Designing a minibinder against a LytTR family regulator

The starting design is a 65-residue minibinder that lays two helices against its target, a LytTR family transcriptional regulator from Bacillota. All structures and binding outcomes here come from computed models of the pair, not from measurement.

Target sequence: MSCDDIVYFEKKGRQAVIHTISENFKANMTTEEIWKQLDDKVFAHIHVSYIINLGHIRAIDGDEVVMDNEERLLIARSHKQNLKEKHMEFVRRMV

Starting binder: MNASEIINKIRMLLRMLRRIIRSMRRGGSSDDDDEYDVRLAIQIIRQILEYLYYLEELLEEEEAQ

Structure prediction before any mutation:
């Protein structure tokens, strides 16, 4: 499994659920610990509970992001502008 | 990068653009969302154009040989 397969990380208490294209895994790490190891040009916080992979965004639809696995995740109000900015920069870096 | 790989990148960008245009035709939930959609569509078009220039350069190199 590669980082490209990861769609998003979900906070579950002191653990995290890793949502991939095919199946989910649990990690004995907090999302805060995971975030410190992630490339912030590729991943973004959108909610206290969610860190998403910018490369797997299908759409930003109002206050939700639609991911490639068709899941809809809530964008916390305080994160929406940052998400839009990071997504735009991600698209710029594709070439 | 060969022409096939470049074309695949363009296809991905076109899929993204179609989704944005569909969203804009439904009407956004706010003026900020509409502005973002327009700006994102413009950036996607710029990236597509960059890939097209790259294809043109590859064709010119082949003709020069």
């Amino acid at each position: 499994m590669s980082c490209d397969d990861i769609v998003y990380f979900e906070k579950k208490g002191r653990q995290a659920v890793i949502h991939t294209i095919s199946e989910n895994f649990k990690a004995n790490m907090t999302t805060e610990e995971i975030w410190k190891q992630l490339d912030d040009k590729v991943f973004a916080h959108i909610h206290v509970s969610y860190i998403i992979n910018l490369g797997h965004i299908r759409a930003i639809d109002g206050d939700e992001v639609v991911m490639d696995n068709e899941e809809r995740l809530l964008i916390a109000r305080s994160h929406k502008q940052n998400l839009k900015e990071k997504h735009m920069e991600f698209v710029r870096r594709m070439v | 990068m060969n022409a096939s790989e470049i074309i695949n990148k363009i296809r991905m960008l076109l899929r993204m653009l179609r989704r944005i245009i569909r969203s804009m035709r439904r009407g956004g939930s706010s003026d900020d969302d509409d502005e973002y959609d327009v700006r994102l569509a413009i950036q996607i078009i710029r990236q597509i154009l960059e890939y097209l220039y790259y294809l043109e350069e590859l064709l010119e190199e082949e003709e020069a040989q």

The binder's second helix runs along a helical stretch of the target, from Lys80 and Lys84, past His87, Met88, Val91 and Arg92, to Val95 just beyond. Its first helix reaches the target's Met94 and the strand residue Arg58. Each round mutates the baseline, the best design so far. Mutated residues are always the binder's, and their contact partners are the target's.

1. What does L13Y/Q43A do, when Leu13 rests on Met94 and Gln43 lies against Met88 and hydrogen-bonds to Arg92? Prediction: affinity decreases. The variant has no reliable pose, but alanine's short reach or tyrosine's bulk could be responsible.

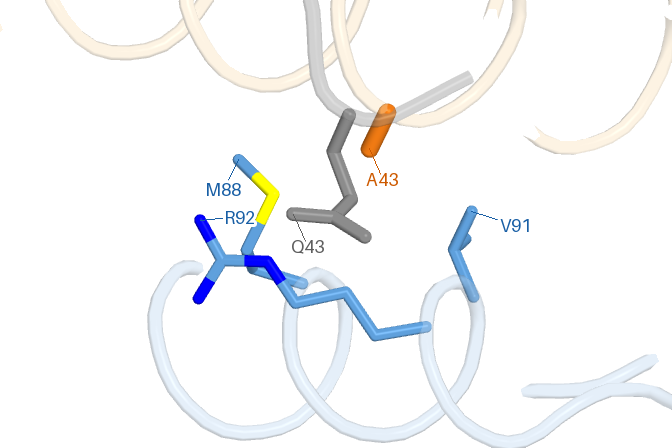
Q43A near the target's Met88, Val91 and Arg92, with the old side chain gray, the new one orange and target residues blue. Throughout, dashed lines are the polar contacts of just the one model drawn; a bond that most other predictions lack is treated as absent in the text.

2. What about D32A/Q43L, where Asp32 only grazes Lys84 and Gln43 holds Met88 and Arg92? Prediction: the pair is harmless, but no improvement, so the baseline stays. The pose is uncertain; leucine may make up in nonpolar contact for the hydrogen bond it cannot form.

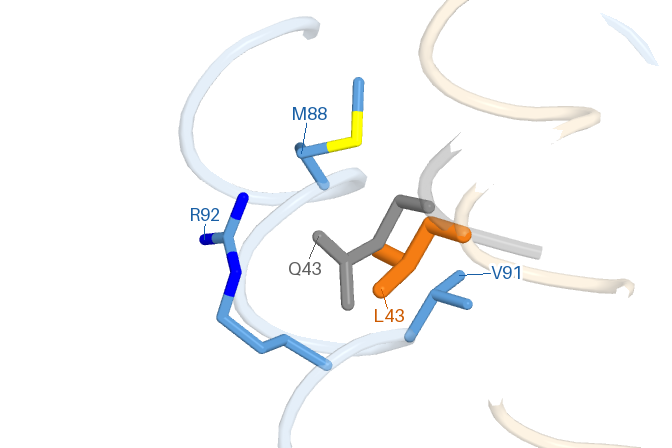
Q43L beside the target's Met88, Val91 and Arg92.

3. Tyr36 lies against Ile60, Lys84 and Met88 and hydrogen-bonds to His87 and the Lys84 backbone, while Arg39 brushes Met88. How does Y36G/R39Y fare? Prediction: it comes out behind, with no dependable pose. Glycine removes a well-connected ring and tends to loosen helices, which a tyrosine one turn away probably cannot offset.

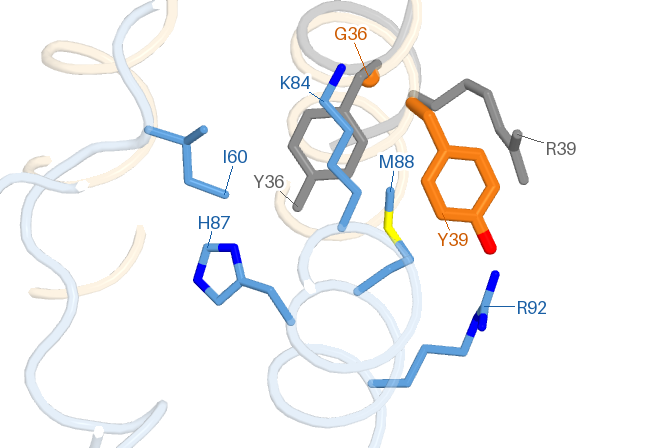
Y36G/R39Y laid onto the earlier design's pose, near the target's Ile60, Lys84, His87, Met88 and Arg92.

4. Leu13 touches Met94, Met16 skims His87 and Val91, and Leu40 sits against His87, Met88 and Val91. What follows from L13F/M16F/L40V? Prediction: the set is harmful, and the binder cannot be placed with confidence. The rings may crowd the interface, or valine may leave a gap.

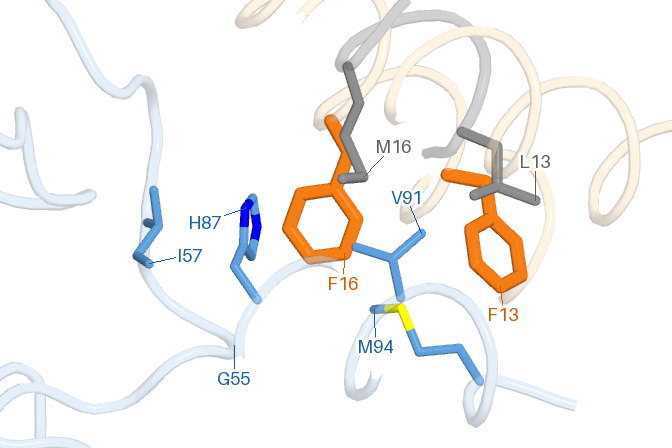
L13F and M16F near the target's His87, Val91 and Met94.

5. Asp33 forms salt bridges with Lys80 and Lys84, and Gln47 lies across Val91, Arg92 and Val95. Where does D33W/Q47F lead? Prediction: affinity falls. Without a trustworthy pose, the plausible causes are the lost negative charge and the added bulk.

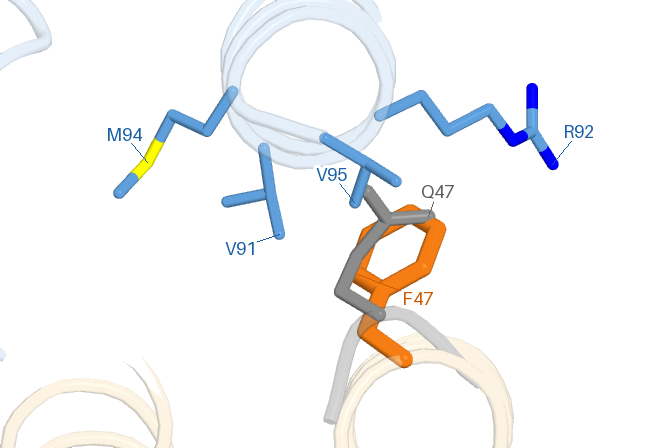
Q47F beside the target's Val91, Arg92, Met94 and Val95.

6. Arg19 leans on the similarly charged Arg58, and Gln47 meets Val91, Arg92 and Val95. What does R19N/Q47V bring? Prediction: affinity increases, and this becomes the baseline. Asn19 stays against Arg58 and hydrogen-bonds to its backbone, while Val47 touches Val91 and Val95; Tyr51 loses contact with Val95. Relieved repulsion and a better nonpolar match may both contribute.

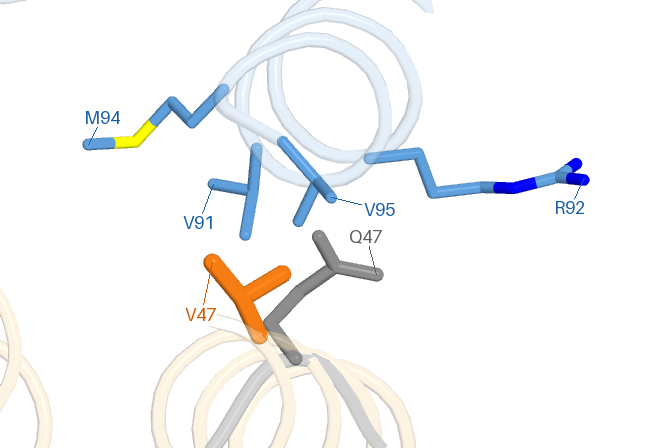
Q47V among the target's Val91, Arg92, Met94 and Val95.

7. Does D32E/R39D matter, given that Asp32 and Arg39 only brush Lys84 and Met88, respectively? Prediction: little changes, and the baseline stands. Glu32 finds no lasting partner and Asp39 still grazes Met88, suggesting that both positions are peripheral.

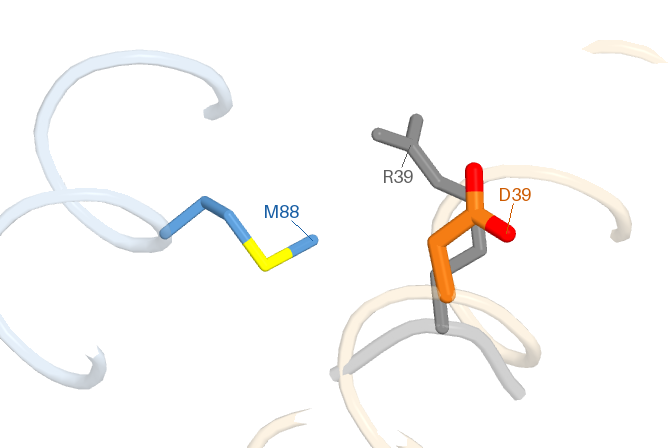
R39D next to the target's Met88.

8. Leu13 meets Met94 and Glu50 meets Val95, while Tyr36 contacts Ile60, Lys84 and Met88 and hydrogen-bonds to His87. What comes of L13I/Y36R/E50Y? Prediction: affinity decreases sharply, and no reliable pose emerges. Trading the ring at 36 for a positive charge near Lys84 is a likely cause, though the other mutations may share the blame.

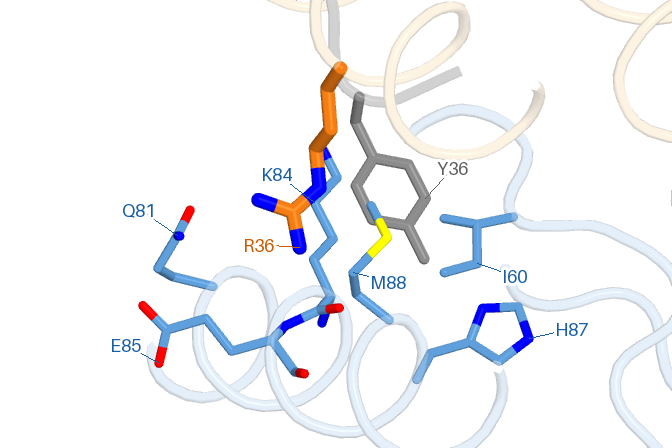
Y36R laid onto the earlier design's pose, near the target's Ile60, Lys84, His87 and Met88.

9. Ser23 just reaches Ile60, Gln43 lies against Met88 and Arg92, and Glu50 rests on Val95. How does S23Y/Q43E/E50L compare? Prediction: it comes out ahead and is carried forward. Tyr23 spreads over the strand residues Ala59, Asp61 and Val66. Glu43 keeps its neighbours and adds a salt bridge with Arg92, and Leu50 gives Val95 a nonpolar partner. Each makes chemical sense, but their shares cannot be separated.

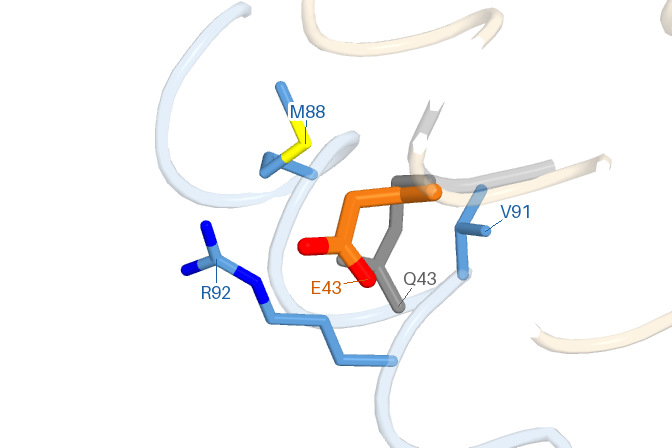
Q43E beside the target's Met88, Val91 and Arg92.

10. Ser4 and Lys9 have no lasting partners, and Ile44 grazes Val91. What is the effect of S4R/K9N/I44L? Prediction: the combination is harmful. Arg4 and Asn9 stay clear of the target, yet Leu44 sits more firmly on Val91, Tyr23 gains Arg58, and Tyr51 settles against Met94 and Val95. These contacts do not explain the decline.

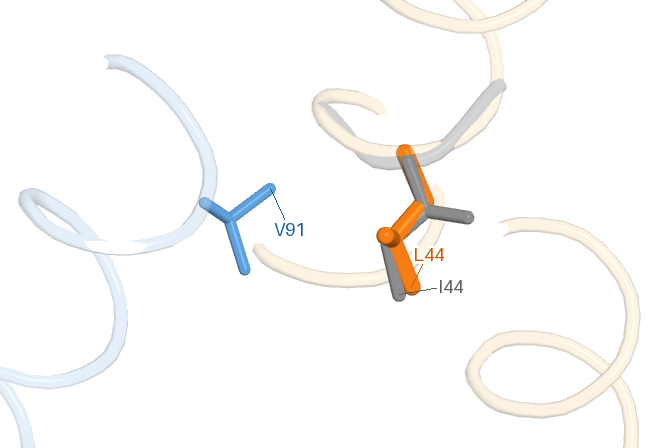
I44L next to the target's Val91.

11. Tyr23 covers Ala59, Asp61 and Val66, while Tyr36 touches Lys84 and Met88 and hydrogen-bonds to His87 and the Lys84 backbone. What happens with Y23R/Y36F? Prediction: the variant falls far behind. Arg23 shifts to Ile60, hydrogen-bonding to its backbone, and Phe36 still touches Lys84 and Met88 but loses the hydrogen bonds. The ring at 23, the hydroxyl at 36, or both appear to matter.

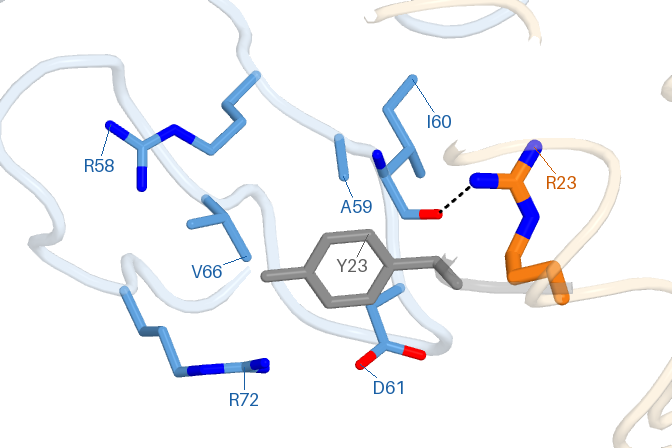
Y23R near the target's Ala59, Ile60, Asp61 and Val66.

12. With Asp33 bridging Lys80 and Lys84, and Ile44 skimming Val91, what does D33E/I44L do? Prediction: affinity decreases. Glu33 pairs only with Lys80, while Leu44 presses on Val91 and Tyr51 on Met94. Aspartate's shorter reach may suit the lysines better, although I44L is also shared with the setback in round 10.

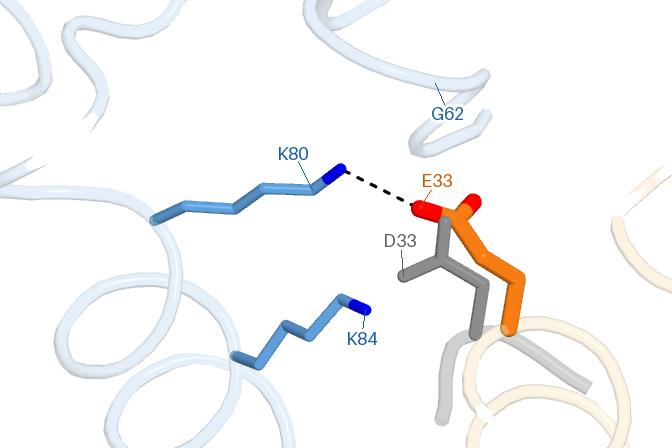
D33E near the target's Gly62, Lys80 and Lys84.

13. Arg26 forms a salt bridge with Asp61 while lying near the positive Arg72, and Val47 touches Val95. How does R26L/V47T fare? Prediction: it comes out behind, even as Tyr23 gains Arg58 and Tyr36 gains Ile60. Leu26 loses touch with the target, and Thr47 stays on Val95. The cost may lie in the missing salt bridge or in a hydroxyl placed against a nonpolar surface.

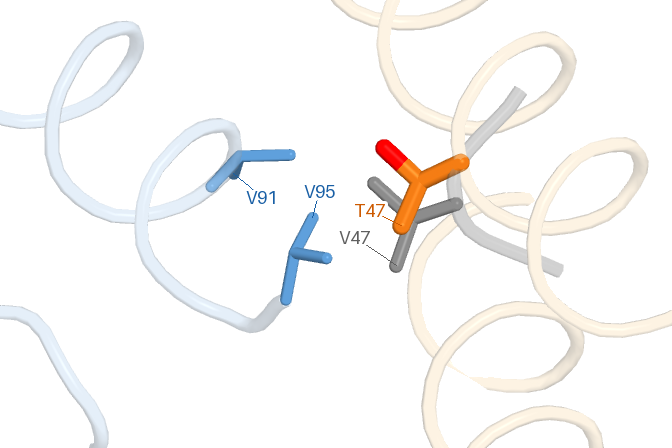
V47T beside the target's Val91 and Val95.

14. Tyr51 hydrogen-bonds to the Met94 backbone, and Glu63 has no regular partner. What results from Y51L/E63A? Prediction: affinity increases greatly, giving a new baseline. Leu51 only brushes Met94 and Val95, and Ala63 remains uninvolved. Elsewhere, Lys9 now lies against Met94 and hydrogen-bonds to its backbone, Met12 reaches Gly55, and Tyr23 and Arg26 let go of Asp61. Removing the ring may let the first helix settle better, though neither mutation is tested alone.

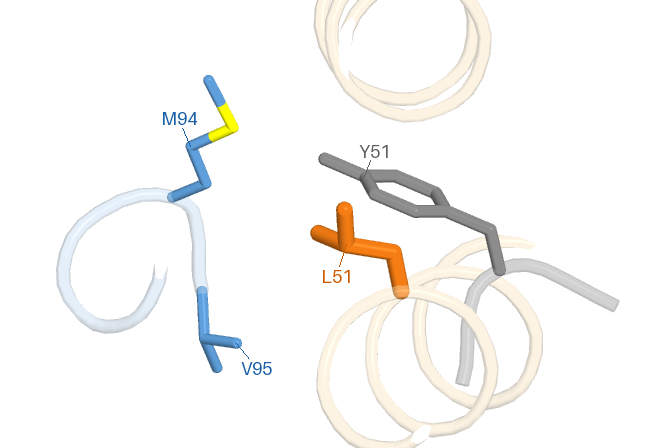
Y51L next to the target's Met94 and Val95.

15. Arg15 makes no consistent contact, while Glu43 lies against Met88 and forms a salt bridge with Arg92. What does R15H/E43R do? Prediction: it is severely harmful. The pose is unreliable, but turning attraction to Arg92 into repulsion is the likeliest explanation.

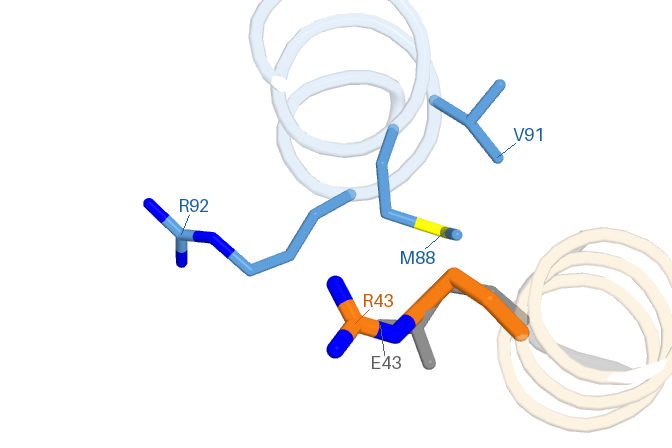
E43R beside the target's Met88, Val91 and Arg92.

16. Asn19 rests on Arg58, Tyr36 contacts Ile60, Lys84, His87 and Met88, and Leu51 skims Met94 and Val95. Where does N19M/Y36S/L51Y land? Prediction: far behind, with no credible pose. Serine is probably too short to do tyrosine's work at 36, and L51Y undoes part of round 14. The role of Met19 is unresolved.

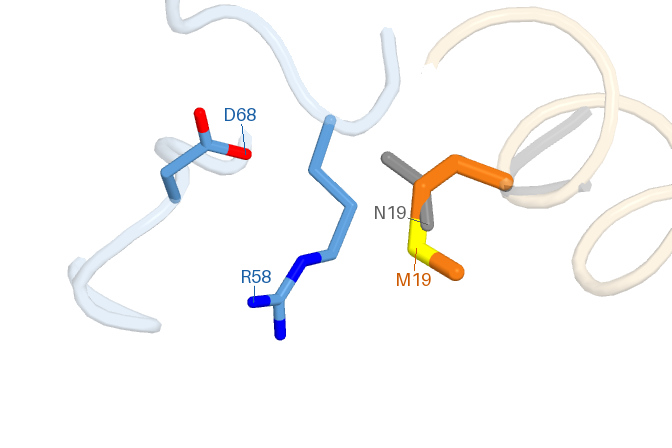
N19M laid onto the earlier design's pose, near the target's Arg58 and Asp68.

17. With Asn19 against Arg58 and Tyr54 against Val95, what does N19Y/Y54K change? Prediction: affinity is essentially unchanged, and the baseline is kept. Tyr19 touches and hydrogen-bonds to Arg58, and Lys54 still meets Val95. Tyr23 trades Arg58 for Asp61, while hydrogen bonds from Ser29 to Asp61 and from Asp33 to the Gly62 backbone disappear. Gains and losses may cancel.

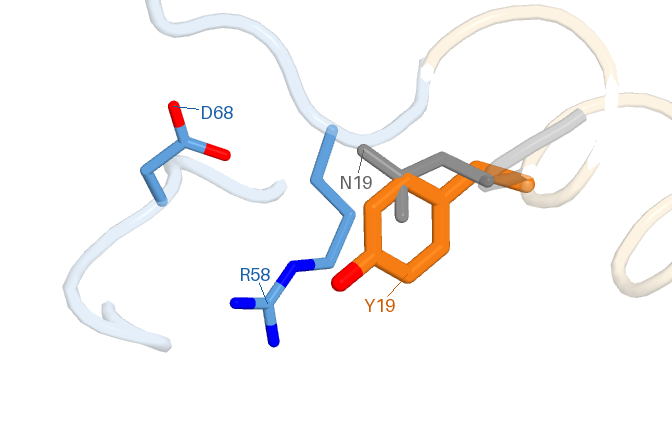
N19Y near the target's Arg58 and Asp68.

The best design overall comes from round 14 and carries R19N/S23Y/Q43E/Q47V/E50L/Y51L/E63A. It finishes far ahead of the start in predicted affinity, with a confidently modelled interface.

Final binder: MNASEIINKIRMLLRMLRNIIRYMRRGGSSDDDDEYDVRLAIEIIRVILLLLYYLEELLEEEAAQ

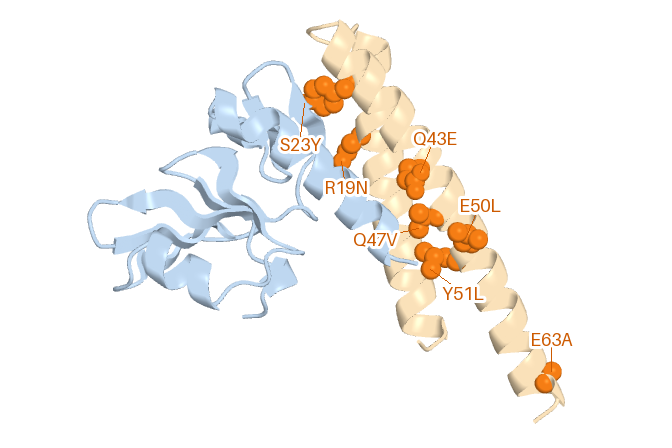
The final complex, with the target pale blue, the binder pale orange and side chains that differ from the start as orange spheres.

What does this target want from a binder? Because mutations came in groups, each preference is an inference. The predictions favor tyrosine at 36, its ring against Ile60, Lys84 and Met88 and its hydroxyl within reach of His87; every variant replacing it falls behind. They also favor acidic side chains facing the target's positive ones, with Asp33 at Lys80 and Lys84 and Glu43 at Arg92. Along the target's strands, they favor tyrosine at 23 and an uncharged residue, asparagine or perhaps tyrosine, at 19 beside Arg58.

Over the nonpolar surface of Met88, Val91, Met94 and Val95, the predictions favor mostly aliphatic side chains: Met12, Leu13, Met16, Leu40, Ile44, Val47 and Leu50, with leucine rather than tyrosine at 51. They weigh against positive charge at 23, 36 or 43, aromatic bulk at 13 or 47, and leucine at 44, even where a change adds contact.